A minibinder against an LVIVD repeat-containing protein from Flavobacterium

The target is an LVIVD repeat-containing protein from Flavobacterium, and the sequence shown may be only one domain of it. The binder is a minibinder of 92 residues. Every structure, and every effect on binding described here, was computed by a structure prediction model; none was measured in a laboratory.

Target sequence: MKKTLLLLLIACSVISCLRLENNETLEENQYKPVLVQRSVFEKSIVLENAQTITKSGKIYIKGDLMFINDVNKGFHVYDYSDPKNPVPLQFIKVPGATDLAIIDDIIYINQAVDLVALTYNATTKKIKITNRNKNVFPQKKSPNGFSGNHKENEIIIDWKVK

Starting design: MTVTYGDDDNYQFEMPVQTVQGPSTLVLNVIKNDDGTVDVVLIAFYPSGSSSLKSARIPLEPISEVTFDFEDDDGKIDRFTFELIKIDDDDN

In silico complex, binder last:
């Protein structure tokens, strides 16, 4: 009884080792990172005309405005004063952004590795970056959890299917 | 179509569908507000790469229904009806 159980445990361990070798090579690197230089990255936030949504992320409603994340691209802004008839206003381009919070009319955005604070006025069509807290988040991992290779001054803003 | 949501502020559901433009994807968002209402935002993504958006604000109720019509330039209509079932958090 004890000898038979011990032999079974050893056999299971050997089988597991053999299978791990092959499985690792099959699932590696389905994705490639999109890299930008920090100097370009810090100047990349721009207010643009309304655009078509390409990848819907989280939605944020504050007062008469609705913000829709376009994953790793920025935020679509709608006039939401009539929820049955939302009207496109602008697109806030923020490469690498996936989330925002609005506190006292300041918009806080996770732009890849940075936390950015900005003000936005839909009527005057103006944005202003008020603060950038650099390197407070880790570099983006691939959708399946792999780290990308990047130089010290490079920032991963997205991952694309190869 | 039936979706179930809980006590979190935001829920998102993705569904493949057929539209007048061909095989498409719907993304339904359910956003709970502090005032006893729910915002329902539906985004349709078409094979062309274009998208359309419809939304409504409805009372927060255990069972709700919302219908969205997407009309193309030729007057053809894609109609989507959602039954929304709210489930309270259950600690069992």
């Amino acid at each position: 009884m004890k000898k038979t159980l011990l032999l079974l445990l050893i056999a299971c361990s050997v089988i597991s080792c053999l299978r791990l070798e092959n499985n690792e090579t099959l699932e590696e690197n389905q994705y490639k990172p999109v890299l930008v230089q920090r100097s370009v990255f810090e100047k990349s936030i721009v207010l643009e005309n309304a655009q078509t949504i390409t990848k819907s992320g989280k939605i944020y409603i504050k007062g008469d405005l609705m913000f829709i994340n376009d994953v790793n691209k920025g935020f679509h802004v709608y006039d939401y004063s009539d929820p049955k008839n939302p009207v496109p206003l602008q697109f806030i381009k923020v490469p690498g952004a996936t989330d925002l919070a609005i506190i006292d009319d300041i918009i806080y955005i996770n732009q890849a590795v940075d936390l950015v604070a900005l003000t936005y006025n839909a009527t005057t069509k103006k944005i202003k970056i008020t603060n950038r807290n650099k390197n407070v988040f880790p570099q983006k991992k691939s959708p399946n959890g792999f780290s990308g290779n990047h130089k010290e001054n490079e920032i991963i803003i997205d991952w694309k299917v190869k | 179509m039936t979706v179930t949501y809980g006590d979190d502020d935001n829920y998102q559901f993705e569904m493949p569908v057929q539209t007048v433009q061909g095989p498409s994807t719907l993304v339904l968002n359910v956003i709970k507000n502090d005032d006893g209402t729910v915002d329902v935002v539906l985004i349709a993504f078409y094979p062309s790469g274009s998208s359309s958006l419809k939304s409504a604000r409805i009372p927060l109720e255990p069972i709700s229904e919302v219908t969205f019509d997407f009309e193309d330039d030729d007057g053809k209509i894609d109609r989507f009806t959602f039954e929304l079932i709210k489930i309270d958090d259950d600690d069992n």

The starting design sat against a largely greasy face of the target, using side chains from four of its strands. On binder strand 4, Val41 packed against target Ile59, Ile43 against target Ile53 and Ile68, and Phe45 against target Ile53, Thr54 and Ser56. Asp39, at the start of that strand, packed on target Ile61 and Tyr80 and hydrogen-bonded to Tyr80. On binder strand 5, Leu53 nestled among target Met66, Tyr78 and Pro86, while Arg57 lay on target Pro83. The side chains of binder Ser51 and Ser55 hydrogen-bonded to the target backbone at Ile53 and Pro83. On strand 3, Asn29 and Ile31 both rested on target Ile59. On strand 2, Asn10 lay against target Lys58, and the side chain of Gln12 hydrogen-bonded to the backbone of target Gly57. The pattern was a greasy center ringed by polar contacts.

The first mutant combined three changes, Q12E, F45W and A56V, and was predicted to weaken binding relative to the starting design. Gln12 and Phe45 held the contacts described above, while Ala56, on strand 5, only grazed target Tyr80 and Pro83. In the mutant the whole binder settled elsewhere: Glu12 met target Val136, Trp45 lay on target Phe137 and Pro138, and Val56 made only slight contact with target Ile103. The likely cost was the loss of the original site, though the model cannot say which change caused the move. None was carried forward.

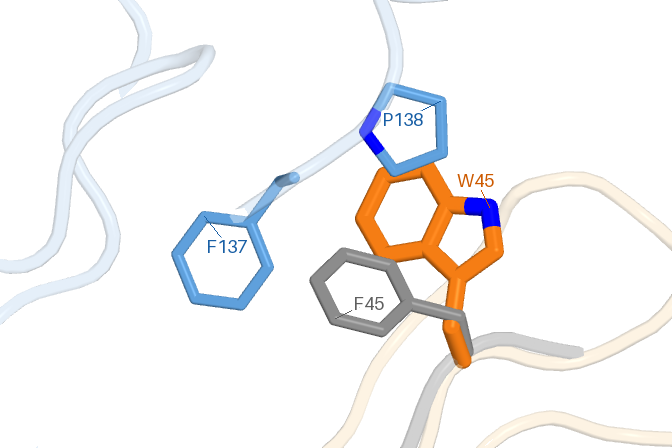
Close-up of F45W, with the old side chain in gray, the new one in orange, and target residues Phe137 and Pro138 in blue. Only one of the repeated predictions is pictured each time, with dashes for its possible hydrogen bonds; only those that persist from model to model count as bonds in the text.

The next mutant carried a single change, A56D, and was predicted to weaken binding by a large margin. Alanine at this strand 5 position had offered target Tyr80 and Pro83 only a light touch. With aspartate there, the model gave no pose it could trust, so any new contacts are unknown. Losing so slight a contact does not account for so large a drop, and the reason stays open. The starting design remained the best design so far.

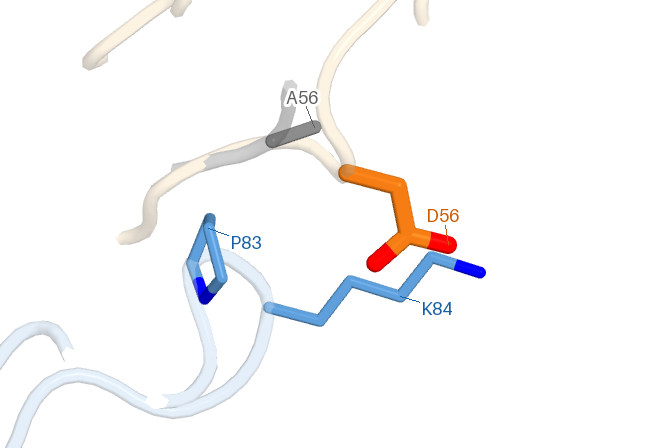
Close-up of A56D, with target residues Pro83 and Lys84.

Another single change, S48D, placed an acid in the loop just before binder strand 5. This mutant, too, was predicted to bind far more weakly than the starting design. Ser48 had no steady contact with the target, and the mutant yielded no reliable pose, so contacts do not explain the result. The change was dropped.

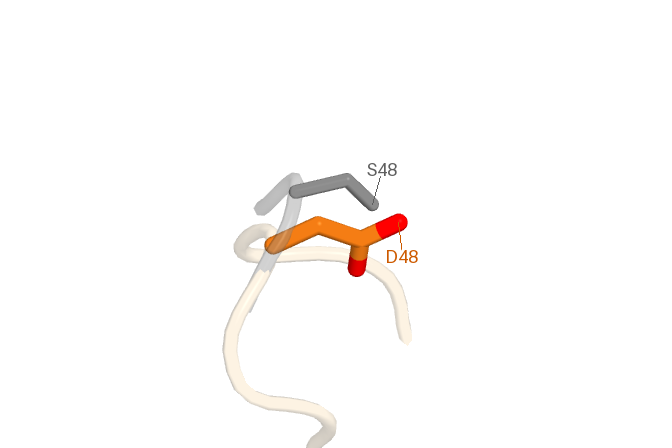
Close-up of S48D, where no target residue is close enough to be drawn.

Three changes came together in the following mutant: I43V, F45W and A56P. Binding was predicted to be much weaker. Ile43 and Phe45 had both gripped target Ile53, with Ile43 also reaching Ile68 and Phe45 reaching Thr54 and Ser56; Ala56 contributed little. No dependable pose emerged. Valine is smaller than isoleucine and may have filled the space beside Ile53 and Ile68 less well, but the three changes cannot be separated. The starting design was kept.

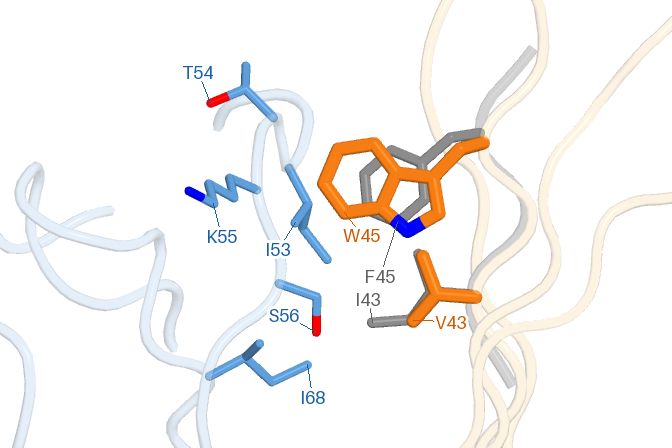
Close-up of I43V and F45W, with target residues Ile53, Thr54, Lys55, Ser56 and Ile68.

Next came Q21R alone, in a binder loop away from the target. The mutant was predicted to strengthen binding by a large margin, and it became the best design so far, so Arg21 was carried into what followed. Neither Gln21 nor Arg21 made a steady contact with the target. The benefit therefore belongs to this change, but the contacts do not show how it arose.

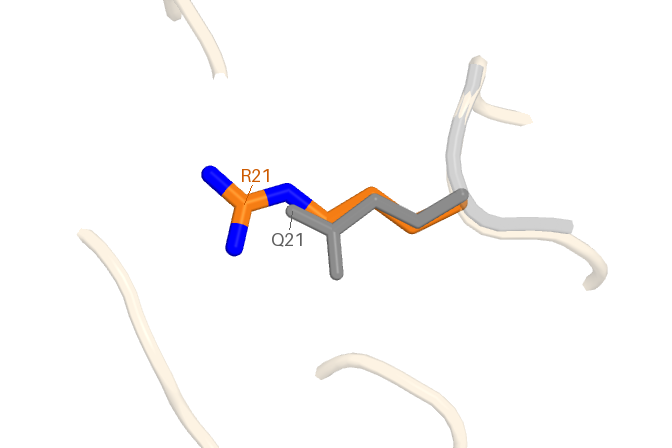
Close-up of Q21R, where no target residue is close enough to be drawn.

On that background, a mutant with I43L, S51A and S55N was predicted to weaken binding greatly. Ile43 had packed on target Ile53 and Ile68, and the side chains of Ser51 and Ser55 had hydrogen-bonded to the target backbone at Ile53 and Pro83. The model found no convincing pose for the mutant. One probable factor is that alanine has no hydroxyl group, so position 51 could no longer make its side-chain hydrogen bond. The part played by the other two changes is unknown, and all three were set aside.

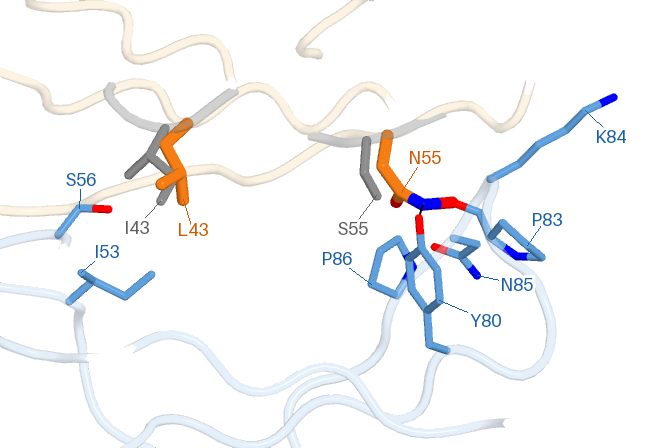
Close-up of I43L and S55N, with target residues Ile53, Ser56, Tyr80, Pro83, Lys84, Asn85 and Pro86.

I43F, S55Q and R57W were then tried together, and the predicted effect was again a large loss of binding. These residues had covered target Ile53 and Ile68 (Ile43), the backbone of Pro83 (Ser55) and the side chain of Pro83 (Arg57). All three replacements were bulkier, and the site may not have had room for them; with no trustworthy pose, that remains a guess. The design with Arg21 was still the best design so far.

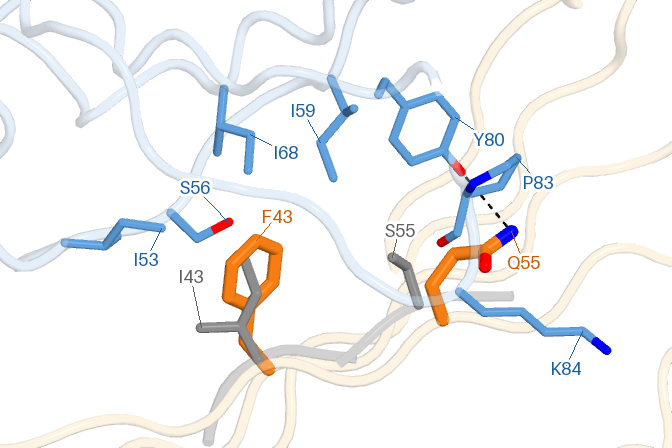
Close-up of I43F and S55Q, with target residues Ile53, Ser56, Ile59, Ile68, Tyr80, Pro83 and Lys84.

The mutant with N10V, F45A and L53W was also predicted to bind much more weakly. In the best design so far, Asn10 made only a faint contact with target Ile59, whereas Phe45 packed on target Ile53, Thr54 and Ser56, and Leu53 on target Met66, Tyr78 and Pro86. Alanine is far smaller than phenylalanine and probably gave up much of that greasy contact. The pose was too uncertain to show what Val10 or Trp53 did, and no change was kept.

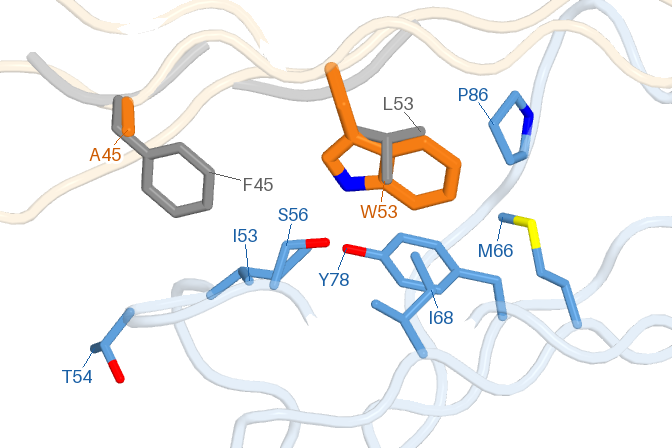
Close-up of F45A and L53W, with target residues Ile53, Thr54, Ser56, Met66, Ile68, Tyr78 and Pro86.

A56D returned by itself, this time alongside Arg21. Once more it was predicted to weaken binding strongly, and once more no firm pose resulted. Ala56 still only brushed target Tyr80 and Pro83, so the old contacts again fail to explain the loss. What the repeat adds is that Arg21 did not make this change tolerable. Ala56 was retained.

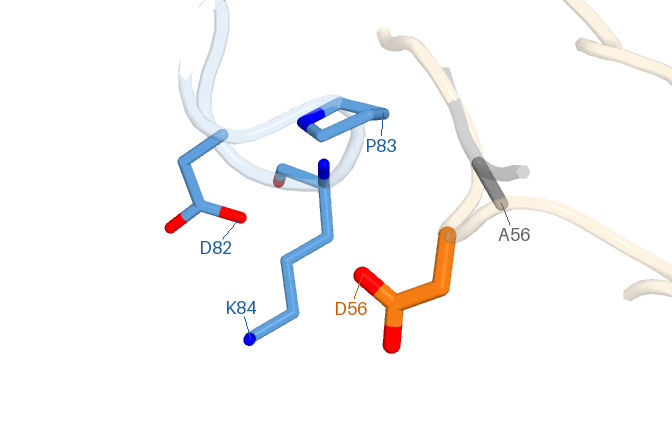
Close-up of A56D in the design carrying Arg21, with target residues Asp82, Pro83 and Lys84.

The mutant that followed joined D39S, F45R and S51R, and it was predicted to lose a great deal of binding. Asp39 had packed on target Ile61 and Tyr80 and hydrogen-bonded to Tyr80; Phe45 had covered target Ile53, Thr54 and Ser56; Ser51 had hydrogen-bonded to the backbone of Ile53. The new pose could not be relied on. A plausible reason is that arginine at position 45 set a positive charge beside greasy Ile53. The best design so far was unchanged.

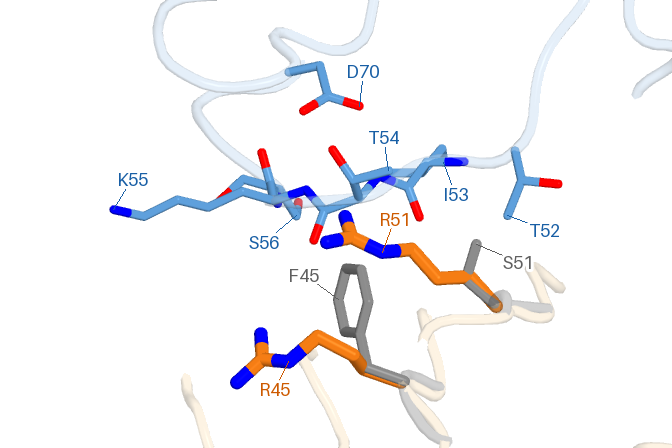
Close-up of F45R and S51R, with target residues Thr52, Ile53, Thr54, Lys55, Ser56 and Asp70.

With F45H, G49S and S50D in place, the mutant was predicted to bind far more weakly. Phe45 had packed on target Ile53, Thr54 and Ser56, while Gly49 and Ser50, at the start of strand 5, barely reached target Thr52. The binder moved to a different pose, in which His45 lay on target Phe137 and Pro138, the Ser49 side chain hydrogen-bonded to the backbone of target Lys141, and Asp50 had no steady partner. The new contacts evidently did not make up for those left behind. None of these changes went forward.

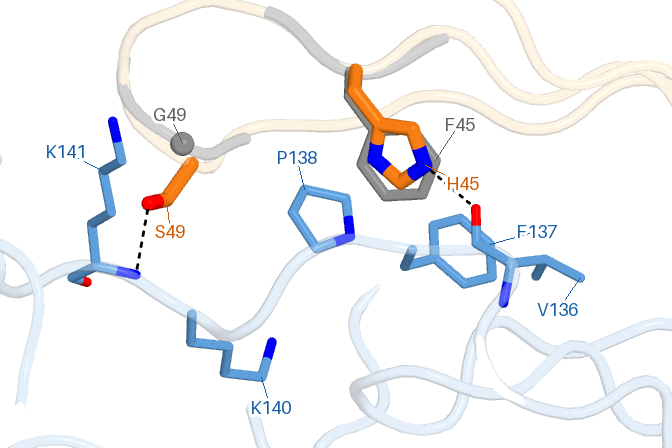
Close-up of F45H and G49S, with target residues Val136, Phe137, Pro138, Lys140 and Lys141.

Q12M, F45E and L53M made up another mutant, and it was predicted to weaken binding by a large margin. Gln12 had hydrogen-bonded to the backbone of target Gly57, Phe45 had sat on Ile53, Thr54 and Ser56, and Leu53 on Met66, Tyr78 and Pro86. Here too the binder shifted. Met12 packed on target Val136, Glu45 only skimmed Phe137 and Pro138, and Met53 packed on Asp99, Leu100, Ala101, Tyr108 and Asn110, with a hydrogen bond from its own backbone to Asp99. The charge on Glu45 probably suited the greasy surface around Ile53 poorly. The best design so far held its place.

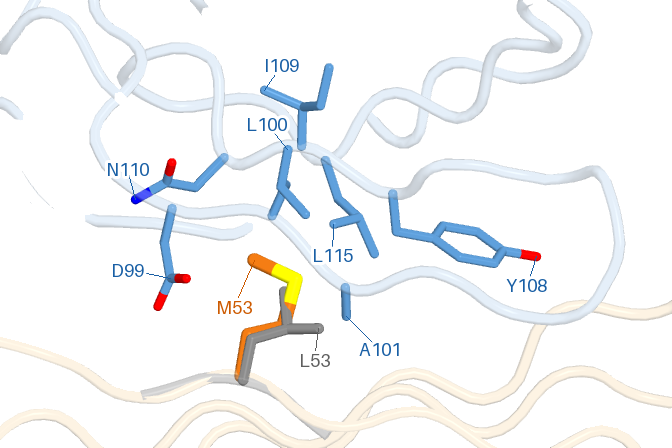
Close-up of L53M, with target residues Asp99, Leu100, Ala101, Tyr108, Ile109, Asn110 and Leu115.

S48D was tested again, now with Arg21 present, and was again predicted to weaken binding greatly. This time the contacts could be read. Neither Ser48 nor Asp48 held steadily to the target, but Val41, on strand 4, lost its packing on target Met66. That single loss seems too small to explain the whole effect. Ser48 stayed.

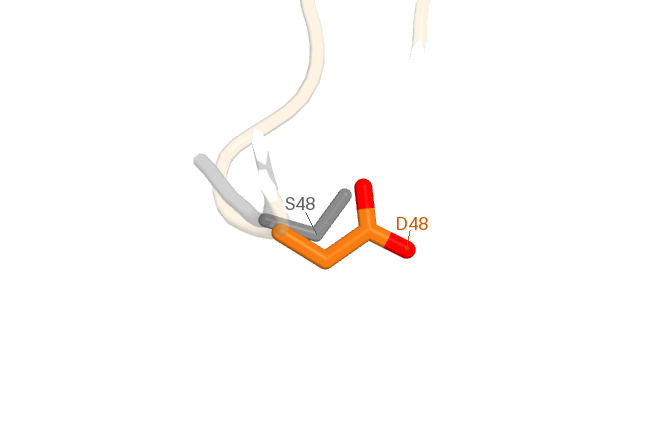
Close-up of S48D in the design carrying Arg21, where no target residue is close enough to be drawn.

The mutant bearing N29F, D39G and R57Y was predicted to bind much more weakly as well. Phe29 kept the contact with target Ile59 and added Ser56, and Tyr57 still packed on target Pro83, as Arg57 had. Asp39, however, had packed on target Ile61 and Tyr80 and hydrogen-bonded to Tyr80, and Gly39 barely met Tyr80. Elsewhere, Gln12 lost its hydrogen bond to the Gly57 backbone and Val41 its packing on Met66. Glycine has no side chain with which to replace aspartate's contacts, which may be part of the cause. The changes were not adopted.

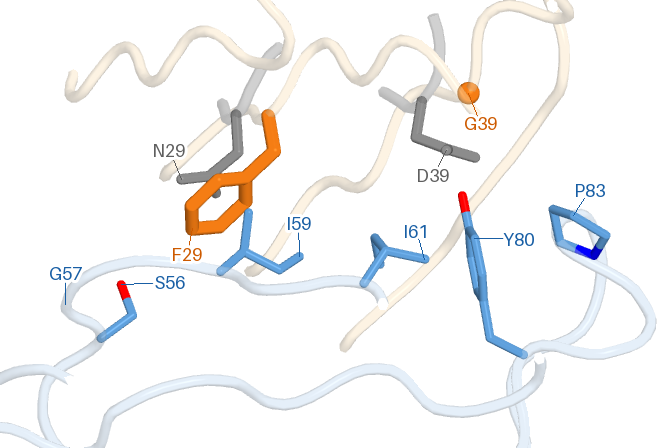
Close-up of N29F and D39G, with target residues Ser56, Gly57, Ile59, Ile61, Tyr80 and Pro83.

D9P, F45L and A56D were then combined, and this mutant was predicted to strengthen binding, by a plain margin. It became the best design so far, with all three changes retained. Position 9, in a loop, had no steady target contact before or after. Leu45 kept the packing on target Ile53 but gave up Thr54 and Ser56, while Val27, on strand 3, gained contact with Ser56. Asp56 now packed on target Lys84, where opposite charges may help. Yet A56D alone had twice been predicted to do great harm, so that contact cannot be the whole story, and the gain belongs to the three changes together.

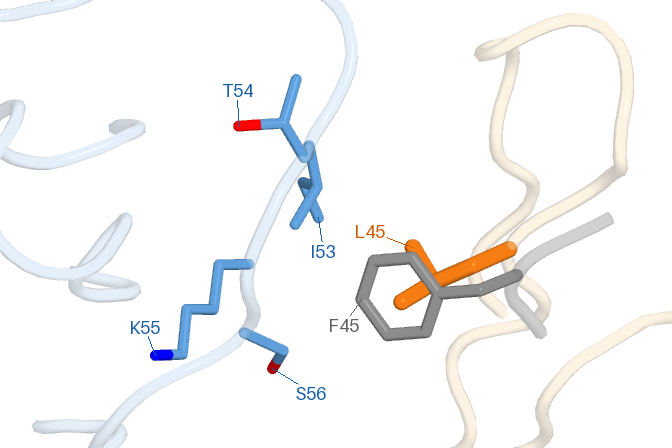
Close-up of F45L, with target residues Ile53, Thr54, Lys55 and Ser56.

That mutant was the overall best, predicted to bind far more strongly than the starting design. It differed by four changes: D9P, Q21R, F45L and A56D.

Final design: MTVTYGDDPNYQFEMPVQTVRGPSTLVLNVIKNDDGTVDVVLIALYPSGSSSLKSDRIPLEPISEVTFDFEDDDGKIDRFTFELIKIDDDDN

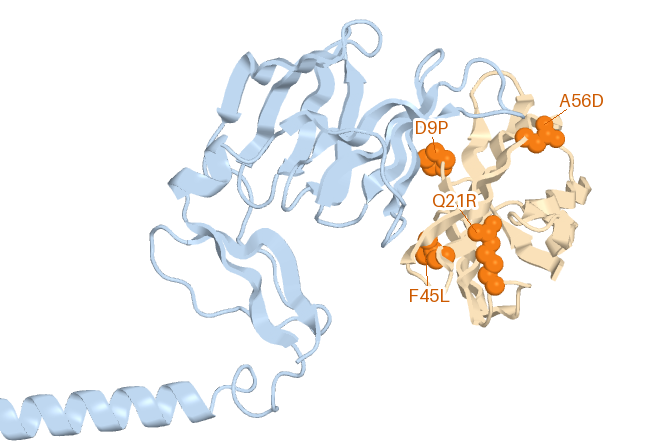
The whole final complex, with the target in pale blue, the binder in pale orange, and the side chains that differ from the starting design as orange spheres.

For this target, the predictions favor a binder with a greasy center and a polar rim. At the center, Ile31, Val41, Ile43 and Leu53 cover target Ile53, Ile59, Met66, Ile68, Tyr78 and Pro86. Valine, leucine or phenylalanine at position 43, and tryptophan or methionine at position 53, appeared only in mutants predicted to be weaker, though always with other changes. Position 45 calls for a greasy side chain that reaches Ile53: phenylalanine served, and leucine was part of the best design. Alanine, arginine, histidine, glutamate and tryptophan there all came in weaker combinations.

Around the rim, the predictions favor keeping Gln12 for the Gly57 backbone, Asp39 for Tyr80, Ser51 and Ser55 for the backbone at Ile53 and Pro83, and Arg57 against Pro83. The evidence for each is shared with other changes. The clearest lessons come from single changes: arginine is favored at position 21, and aspartate is best avoided at position 48, though neither touches the target steadily. Aspartate at position 56 is favored only in company with D9P and F45L, and should not be introduced alone.